Reshaping an antibody interface against TFB5

The starting design was an antibody Fv that lay across the helices and an exposed strand of its target, subunit TFB5 of the general transcription and DNA repair factor IIH from Pleistophoridae. All structures here were computed, and every statement about binding is a prediction drawn from scoring a modeled interface.

Target: MVRATKGTYIKTEMSIKEIIMFINETDNVVIEEIKDNAVFIQPNKIDMLKLKIENCLNSTYKHIEQQ

Starting design: VH: QVQLQESGPGLVKPSETLSLTCTVSGGSISSGFYFWGWIRQPPGKGLEWIGSIFQSGRAIYNPSLKSRVTISVDTSKNQFSLKMNSMTAADTAVYYCARLMIVLDFEEGELSTKAFDYWGQGTLVTVSS VL: QSALTQPPSVSGAPGQRVAISCTGSSAIPLADTFVHWYQQLPRTAPKLLIYGNNRRPSGVPDRFSGSQSGTSASLVITGLQPEDEADYFCQSFDRSIEADVFGTGTKVTVL

Structure prediction before any mutation:
Amino acid sequence: MVRATKGTYIKTEMSIKEIIMFINETDNVVIEEIKDNAVFIQPNKIDMLKLKIENCLNSTYKHIEQQ
Amino acid sequence: QVQLQESGPGLVKPSETLSLTCTVSGGSISSGFYFWGWIRQPPGKGLEWIGSIFQSGRAIYNPSLKSRVTISVDTSKNQFSLKMNSMTAADTAVYYCARLMIVLDFEEGELSTKAFDYWGQGTLVTVSS
Amino acid sequence: QSALTQPPSVSGAPGQRVAISCTGSSAIPLADTFVHWYQQLPRTAPKLLIYGNNRRPSGVPDRFSGSQSGTSASLVITGLQPEDEADYFCQSFDRSIEADVFGTGTKVTVL
């Protein structure tokens, strides 16, 4: 891990990690893939990642926006 | 409004293969980032996750059932399916299909998981000679 | 197969408060994953009631609330109503086997 690099650590299920890695191919959100079913995400990409996953406008999206 | 409907035989003979289909309406399997899952509930008992599939065709299975379960998806028909080999009386249950939404939380613990946000009505499958 | 442990039943009079525990194990410690809750009315499919420990989907009354602390999670129903009589299941994820796992279920009886 580069000491000057800040990130947000996410524990994931393997299946969700695969979805995040799929999104990363076009949107460059992942700093580092971590072997224990976790990923290290660029802090400024977190909101975009949430919105991309929630693009079907379900209750989760509305709850996040209302915080 | 997404809706899910199970279809398939209600009676299966011991040692034979169960085949169920879930038809999705009011939304597309290939839109968004959802998993599509199968869950069962023996009469009067709790819920057991069988497996789930992503629109790419990649499936994940409950390890206790993996050796005899196959889940598949047909996005052109907006359907996903369950096959379970070697059925026994212990497999008698109501079988549900469901959608799993991904939950991301970046507060404390920075976690991700899935929740079953829409369920089909369920179909009873009885294993009897 | 390990499940999340719940009491088999709880009961309360209309207007009272009931709480349902969901207890993890060493395999599912709950502190590093989310807990979701489902309501199953008699002879119906489960319905998502609480997700992400404490979030309510649109349409779920605010008398339902969830929390998680340590190896345990809790669903609380305040202002108990007759229509709340149902089975309630918690659900989480077992990281050691990569499996979604449901709790043993709790029947809520309204007296």
């Amino acid at each position: 891990m580069v000491r000057a690099t800040k990130g947000t650590y996410i524990k994931t299920e393997m299946s969700i990690k695969e979805i995040i890695m799929f999104i990363n191919e076009t949107d460059n959100v992942v700093i580092e893939e971590i072997k224990d079913n976790a990923v290290f995400i660029q802090p400024n990409k977190i909101d975009m990642l949430k919105l991309k996953i929630e693009n079907c406008l379900n209750s989760t999206y509305k709850h996040i926006e209302q915080q | 409004q997404v809706q899910l409907q199970e279809s398939g035989p209600g009676l299966v003979k011991p040692s034979e293969t169960l085949s169920l289909t879930c038809t999705v309406s009011g939304g597309s399997i290939s839109s968004g980032f959802y998993f599509w899952g199968w869950i069962r509930q023996p009469p009067g008992k709790g819920l057991e996750w069988i497996g789930s599939i992503f629109q790419s065709g990649r499936a994940i299975y409950n390890p206790s059932l993996k050796s005899r379960v196959t889940i598949s998806v047909d996005t052109s028909k907006n359907q996903f399916s369950l096959k379970m080999n070697s059925m026994t009386a212990a497999d008698t249950a109501v079988y549900y299909c469901a959608r799993l939404m991904i939950v991301l939380d970046f507060e404390e613990g920075e976690l991700s998981t899935k929740a079953f946000d829409y369920w089909g009505q369920g179909t009873l499958v009885t294993v009897s000679s | 197969q390990s499940a999340l442990t719940q009491p088999p039943s709880v009961s309360g009079a209309p207007g009272q408060r009931v709480a349902i525990s969901c207890t993890g194990s060493s395999a599912i410690p709950l502190a590093d994953t989310f807990v979701h809750w489902y309501q199953q009315l008699p002879r119906t499919a489960p319905k998502l009631l609480i997700y992400g420990n404490n979030r309510r989907p649109s349409g779920v009354p605010d008398r339902f609330s969830g929390s998680q602390s340590g190896t345990s999670a809790s669903l609380v129903i305040t202002g108990l109503q007759p229509e709340d009589e149902a089975d309630y299941f918690c659900q989480s994820f077992d990281r050691s086997i990569e499996a979604d796992v449901f709790g043993t279920g709790t029947k809520v009886t309204v007296l």

Numbering runs sequentially along each chain. Binder residues are marked VH or VL, and unmarked residues are the target's.

VH Phe33 rested in a largely hydrophobic helical patch around Ile19, Phe22, Ile23 and Ile53. The long third VH loop laid Ile102, Leu104 and Phe106, all on VH, against more nonpolar surface, and made backbone hydrogen bonds with strand residue Lys11. Salt bridges joined VH Arg58 to Glu18, VH Lys114 to Glu13, and VL Asp32 to Lys11.

Round one changed VH isoleucine 60 to leucine and VH lysine 114 to isoleucine. Predicted affinity was far lower. VH Ile60 had touched Ser15, while VH Lys114 had reached both Glu13 and Ile16. Isoleucine cannot form a salt bridge, a plausible cost, but the variant could not be placed reliably on the target.

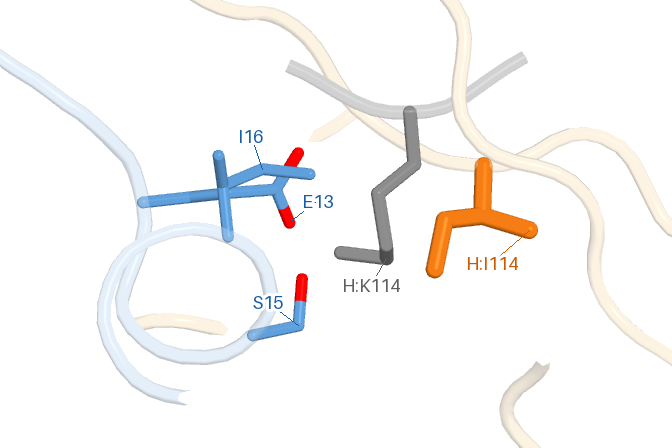
VH lysine 114 to isoleucine near Glu13, Ser15 and Ile16, with the old side chain gray, the new one orange and target residues blue. Here and below, any dashes link polar atoms that lie close in one sampled model; some don't hold up in repeat predictions, and the text doesn't count them.

Round two changed VH arginine 58 to serine, VH isoleucine 102 to valine and VH glutamate 107 to aspartate, leaving predicted affinity about the same. The serine replaced the salt bridge to Glu18 with a hydrogen bond, and the valine still reached Ile16 and Ile53. VH 107 made no lasting contact either way. The earlier design was retained.

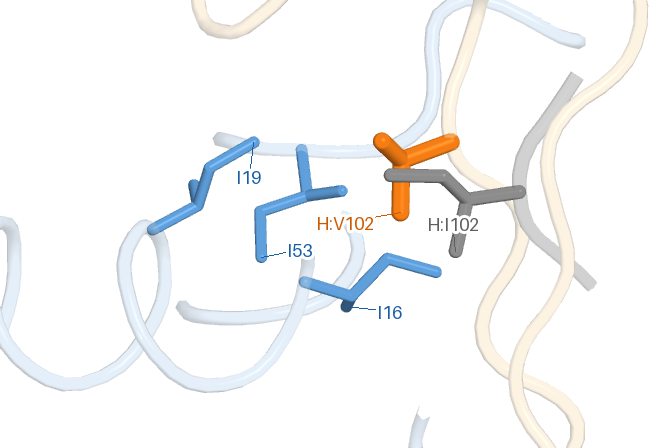
VH isoleucine 102 to valine, with Ile16, Ile19 and Ile53.

In round three, VL proline 57 to glutamine and VL glutamate 98 to leucine gave far lower predicted affinity. The proline had made no regular contact, but the glutamate had hydrogen-bonded to Asn37 and the Met14 backbone. A leucine side chain cannot do that, which may have mattered, though no dependable complex emerged to show it.

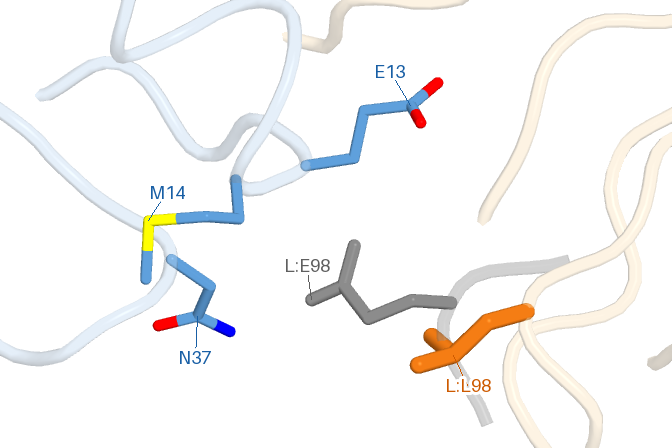
VL glutamate 98 to leucine, with Glu13, Met14 and Asn37.

Round four combined VH glycine 32 to alanine, VH glutamate 107 to proline and VL aspartate 100 to arginine. Predicted affinity was far lower. The glycine had grazed Cys56, the glutamate had no stable partner, and the aspartate had sat near the like-charged Glu13. Reversing that charge could have been favorable, but the other changes may have constrained their loops. The binding geometry was too uncertain to tell.

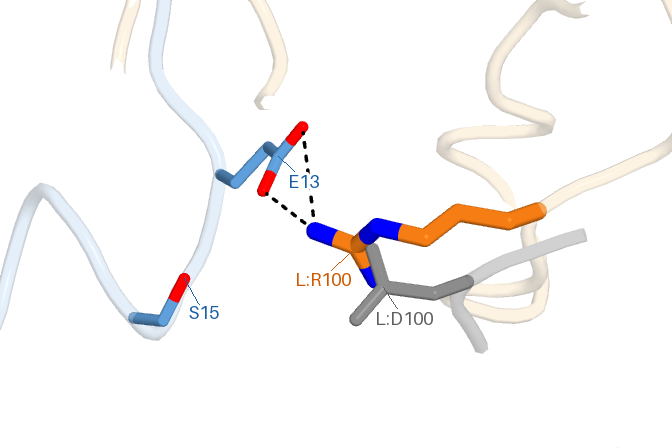
VL aspartate 100 to arginine, with Glu13 and Ser15.

Round five brought VH phenylalanine 106 to valine, VH threonine 113 to aspartate and VL arginine 95 to lysine, and predicted affinity was lower. The phenylalanine had spanned Thr8, Ile10, Ile46 and Lys50, a wide area for valine to cover. The aspartate put negative charge where threonine had brushed Glu13, and the arginine had hydrogen-bonded to the Thr12 backbone. Without a trustworthy placement, each change remained a suspect.

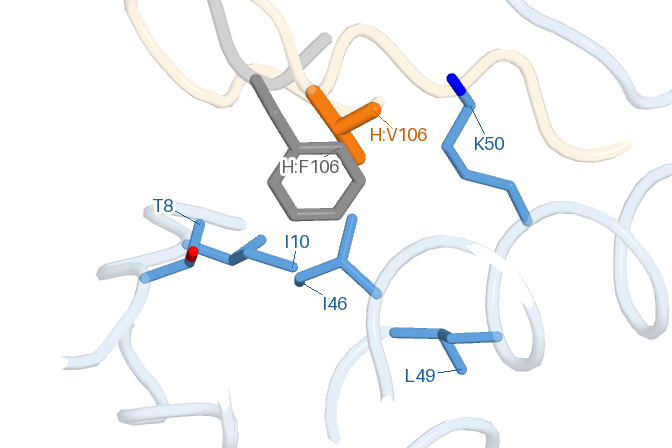
VH phenylalanine 106 to valine, with Thr8, Ile10, Ile46, Leu49 and Lys50.

With VH tyrosine 34 to isoleucine and VH lysine 114 to leucine, round six had far lower predicted affinity. The tyrosine had leaned against Cys56, and the charged partner of Glu13 was again removed. The resemblance to round one pointed toward the lysine, although this complex was also poorly defined.

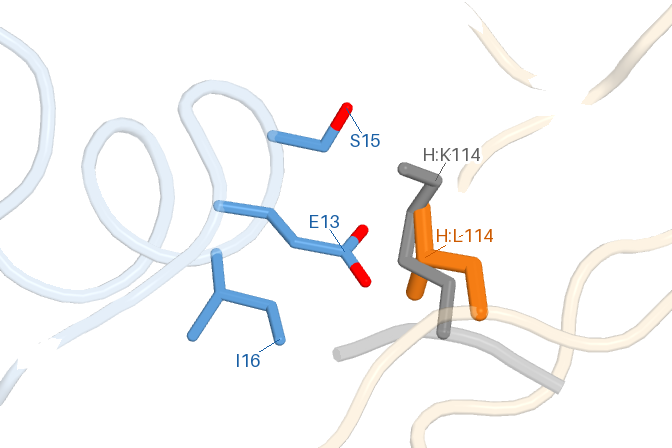
VH lysine 114 to leucine, with Glu13, Ser15 and Ile16.

Round seven changed VH serine 56 to proline and VH isoleucine 102 to valine. Predicted affinity was higher, and this became the best design so far. Where serine had lacked a consistent contact, the proline ring met Phe22, a suitable nonpolar partner. The valine kept Ile16 and Ile53, while VH Phe35 gained Ile16 and VH Glu110 gained Tyr9. Since valine had also appeared in the neutral second round, proline seemed the likelier contributor, but it was not tested alone.

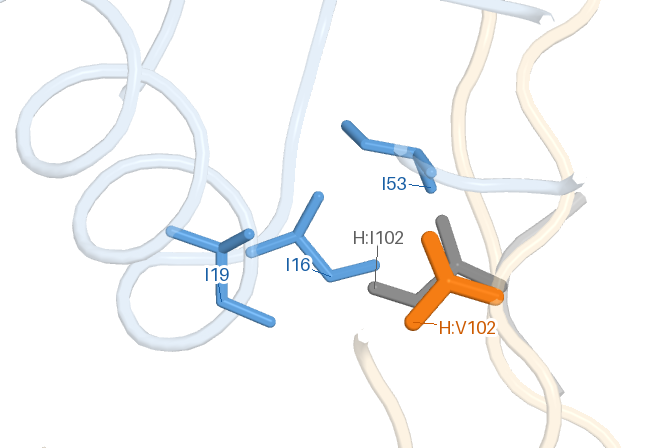
VH isoleucine 102 to valine, with Ile16, Ile19 and Ile53.

Round eight added VH phenylalanine 33 to tyrosine, VH phenylalanine 35 to leucine and VH arginine 58 to serine. Predicted affinity was higher again, so these changes were carried forward in the best design so far. Tyrosine preserved the aromatic contacts in the helical patch. Leucine held Ile19 but released Ser15 and Ile16, and serine hydrogen-bonded to Glu18 through both side chain and backbone. VH Phe54 now reached Glu18 and Phe22, and VH Ile60 moved from Ser15 to Met14. The smaller side chains may have let these loops settle closer, though the gain belonged to the set.

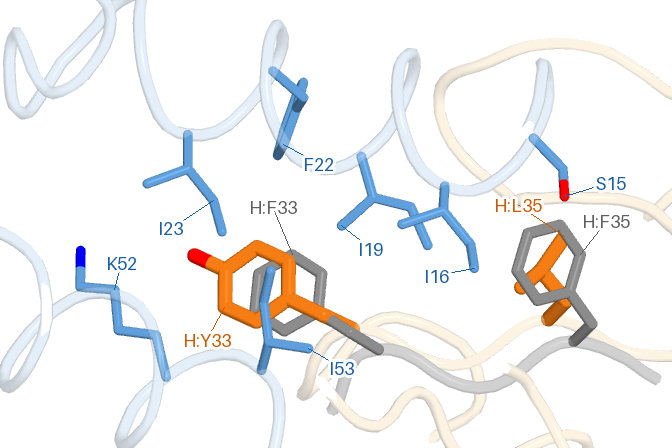
VH phenylalanine 33 to tyrosine and VH phenylalanine 35 to leucine, with Ser15, Ile16, Ile19, Phe22, Ile23, Lys52 and Ile53.

In round nine, VH tyrosine 33 to histidine and VH tyrosine 118 to arginine left predicted affinity far lower than in the best design so far. Histidine kept only Ile53, losing Ile19, Phe22, Ile23 and Lys52. VH 118 had no persistent contact before or after, so the likelier explanation was that a smaller, more polar ring filled the patch poorly.

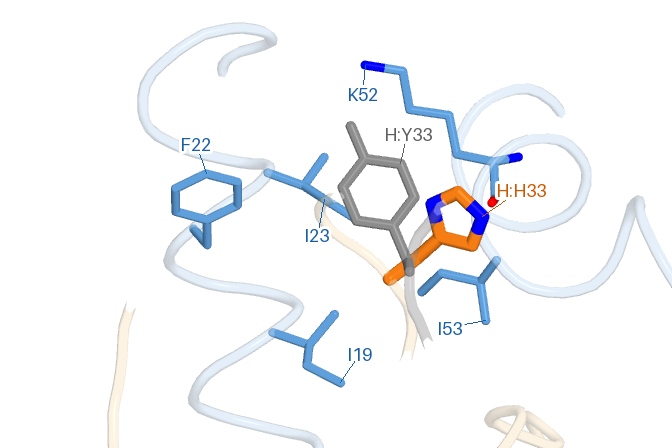
VH tyrosine 33 to histidine, with Ile19, Phe22, Ile23, Lys52 and Ile53.

Round ten changed VH glutamate 110 to isoleucine, VH tyrosine 118 to glutamine and VL phenylalanine 93 to arginine. Predicted affinity came out far lower. The arginine gained a salt bridge to Glu13, and VH 118 remained uninvolved. However, VH 110 lost Tyr9 and its backbone bond to Lys11, the binder shifted, and hydrophobic contacts with Ile10, Ile41 and Ile53 were shed. A new charge pair apparently could not offset that disruption.

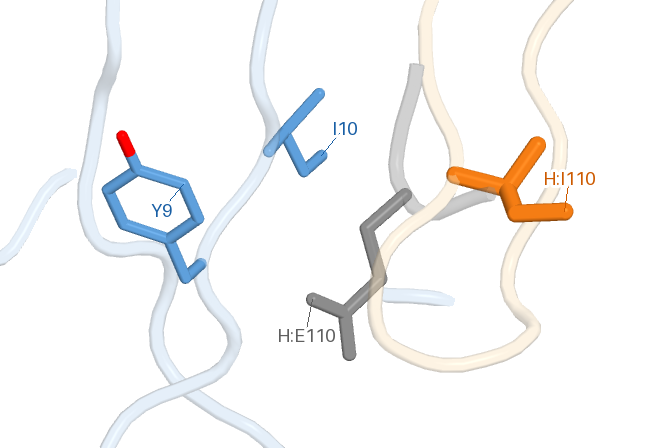
VH glutamate 110 to isoleucine, with Tyr9 and Ile10.

Round eleven paired VH methionine 101 to leucine with VH lysine 114 to arginine, for a far lower predicted affinity. Leucine gave up methionine's contact with Cys56 and merely skimmed Ile53 and Glu54. Arginine kept the Glu13 salt bridge but lost Ile16. Charge alone may therefore be insufficient at VH 114, although the leucine could equally have been responsible.

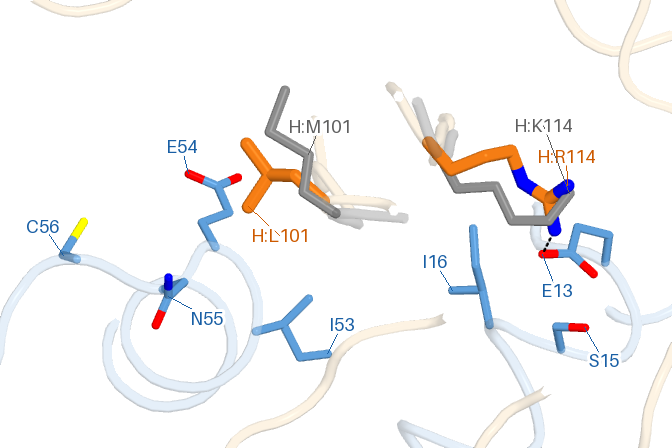
VH lysine 114 to arginine and VH methionine 101 to leucine, with Glu13, Ser15, Ile16, Ile53, Glu54, Asn55 and Cys56.

Round twelve changed VL serine 58 to glycine, VL arginine 95 to leucine and VL glutamate 98 to phenylalanine. Predicted affinity was lower. Glycine dropped a faint contact with Thr60. Leucine removed a like charge beside Lys11, but also the bond to the Thr12 backbone. Phenylalanine still touched Met14 but lost the hydrogen bonds to it and Asn37. As in round three, this edge seemed to prefer polar partners.

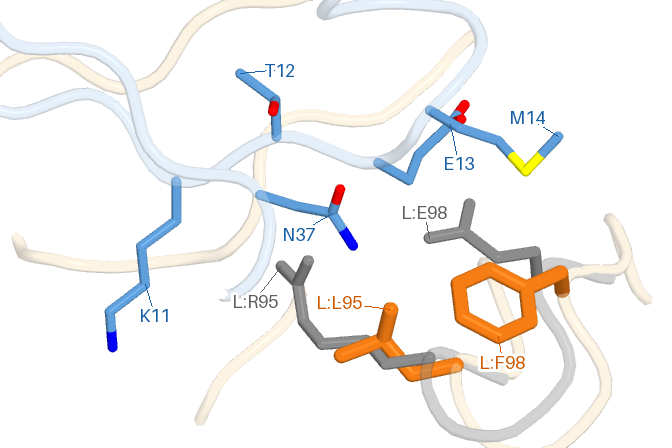
VL glutamate 98 to phenylalanine and VL arginine 95 to leucine, with Lys11, Thr12, Glu13, Met14 and Asn37.

In round thirteen, VH phenylalanine 54 to tyrosine and VH proline 56 to glycine made predicted affinity far lower. Tyrosine kept Ile19 but lost Glu18 and Phe22, and glycine lost Phe22 as well. Uncovering that aromatic ring, perhaps with a looser loop, could account for the result.

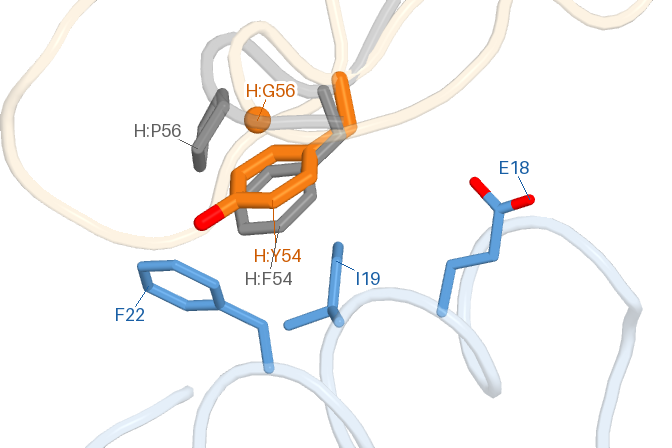
VH phenylalanine 54 to tyrosine and VH proline 56 to glycine, with Glu18, Ile19 and Phe22.

Round fourteen changed VH proline 56 to histidine and VL phenylalanine 93 to tyrosine, and predicted affinity was lower. The tyrosine stayed against Glu13. Histidine kept Phe22 and hydrogen-bonded to Glu18, but VH Ser58 and VH Phe54 both lost their hold on Glu18. The bulkier ring may have gained its bond at its neighbors' expense.

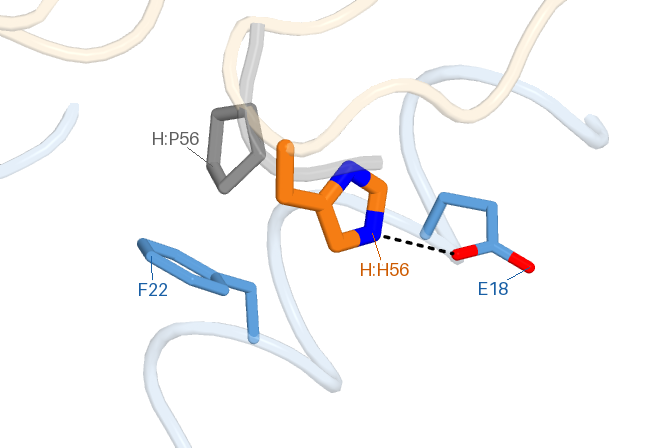
VH proline 56 to histidine, with Glu18 and Phe22.

Round fifteen, VH tyrosine 34 to phenylalanine and VL tyrosine 51 to phenylalanine, gave lower predicted affinity. VH 34 went from grazing Asn55 and Cys56 to resting against Cys56, while framework position VL 51 had no sustained target contact in either form. The contacts did not explain the decline.

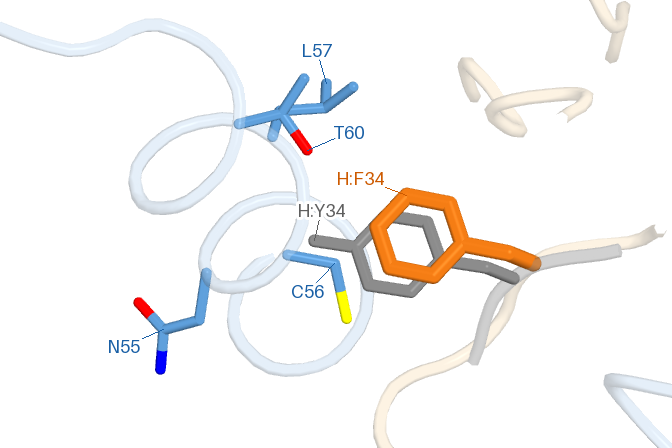
VH tyrosine 34 to phenylalanine, with Asn55, Cys56, Leu57 and Thr60.

The overall best was the round eight design, carrying Tyr33, Leu35, Pro56, Ser58 and Val102 in VH, with VL unchanged. Its predicted affinity was far higher than the start's, and its modeled interface was moderately confident.

Final design: VH: QVQLQESGPGLVKPSETLSLTCTVSGGSISSGYYLWGWIRQPPGKGLEWIGSIFQPGSAIYNPSLKSRVTISVDTSKNQFSLKMNSMTAADTAVYYCARLMVVLDFEEGELSTKAFDYWGQGTLVTVSS VL: QSALTQPPSVSGAPGQRVAISCTGSSAIPLADTFVHWYQQLPRTAPKLLIYGNNRRPSGVPDRFSGSQSGTSASLVITGLQPEDEADYFCQSFDRSIEADVFGTGTKVTVL

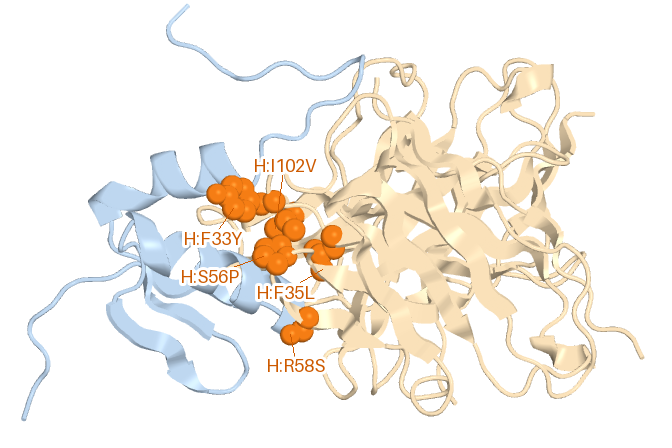
The whole final complex, with the target pale blue, the binder pale orange and side chains that differ from the start as orange spheres.

Changes always came in groups, so the preferences at individual positions are inferences. On the helices, the predictions favored a large aromatic at VH 33, phenylalanine at VH 54 and compact proline at VH 56 to cover the surface around Ile19 and Phe22, with leucine at VH 35 and serine at VH 58 bonding to Glu18. In the long loop, they favored keeping VH Met101, VH Leu104 and VH Phe106 as nonpolar contacts, with valine or isoleucine at VH 102.

Along the strand and adjoining loop, the predictions favored backbone bonds from VH Glu110 and VH Ser112 to Lys11, lysine at VH 114 reaching both Glu13 and Ile16, and hydrogen bonds from VL Arg95 and VL Glu98. They argued against shrinking the aromatic anchors, making those polar positions hydrophobic, or gaining a salt bridge or hydrogen bond at the cost of the surrounding fit.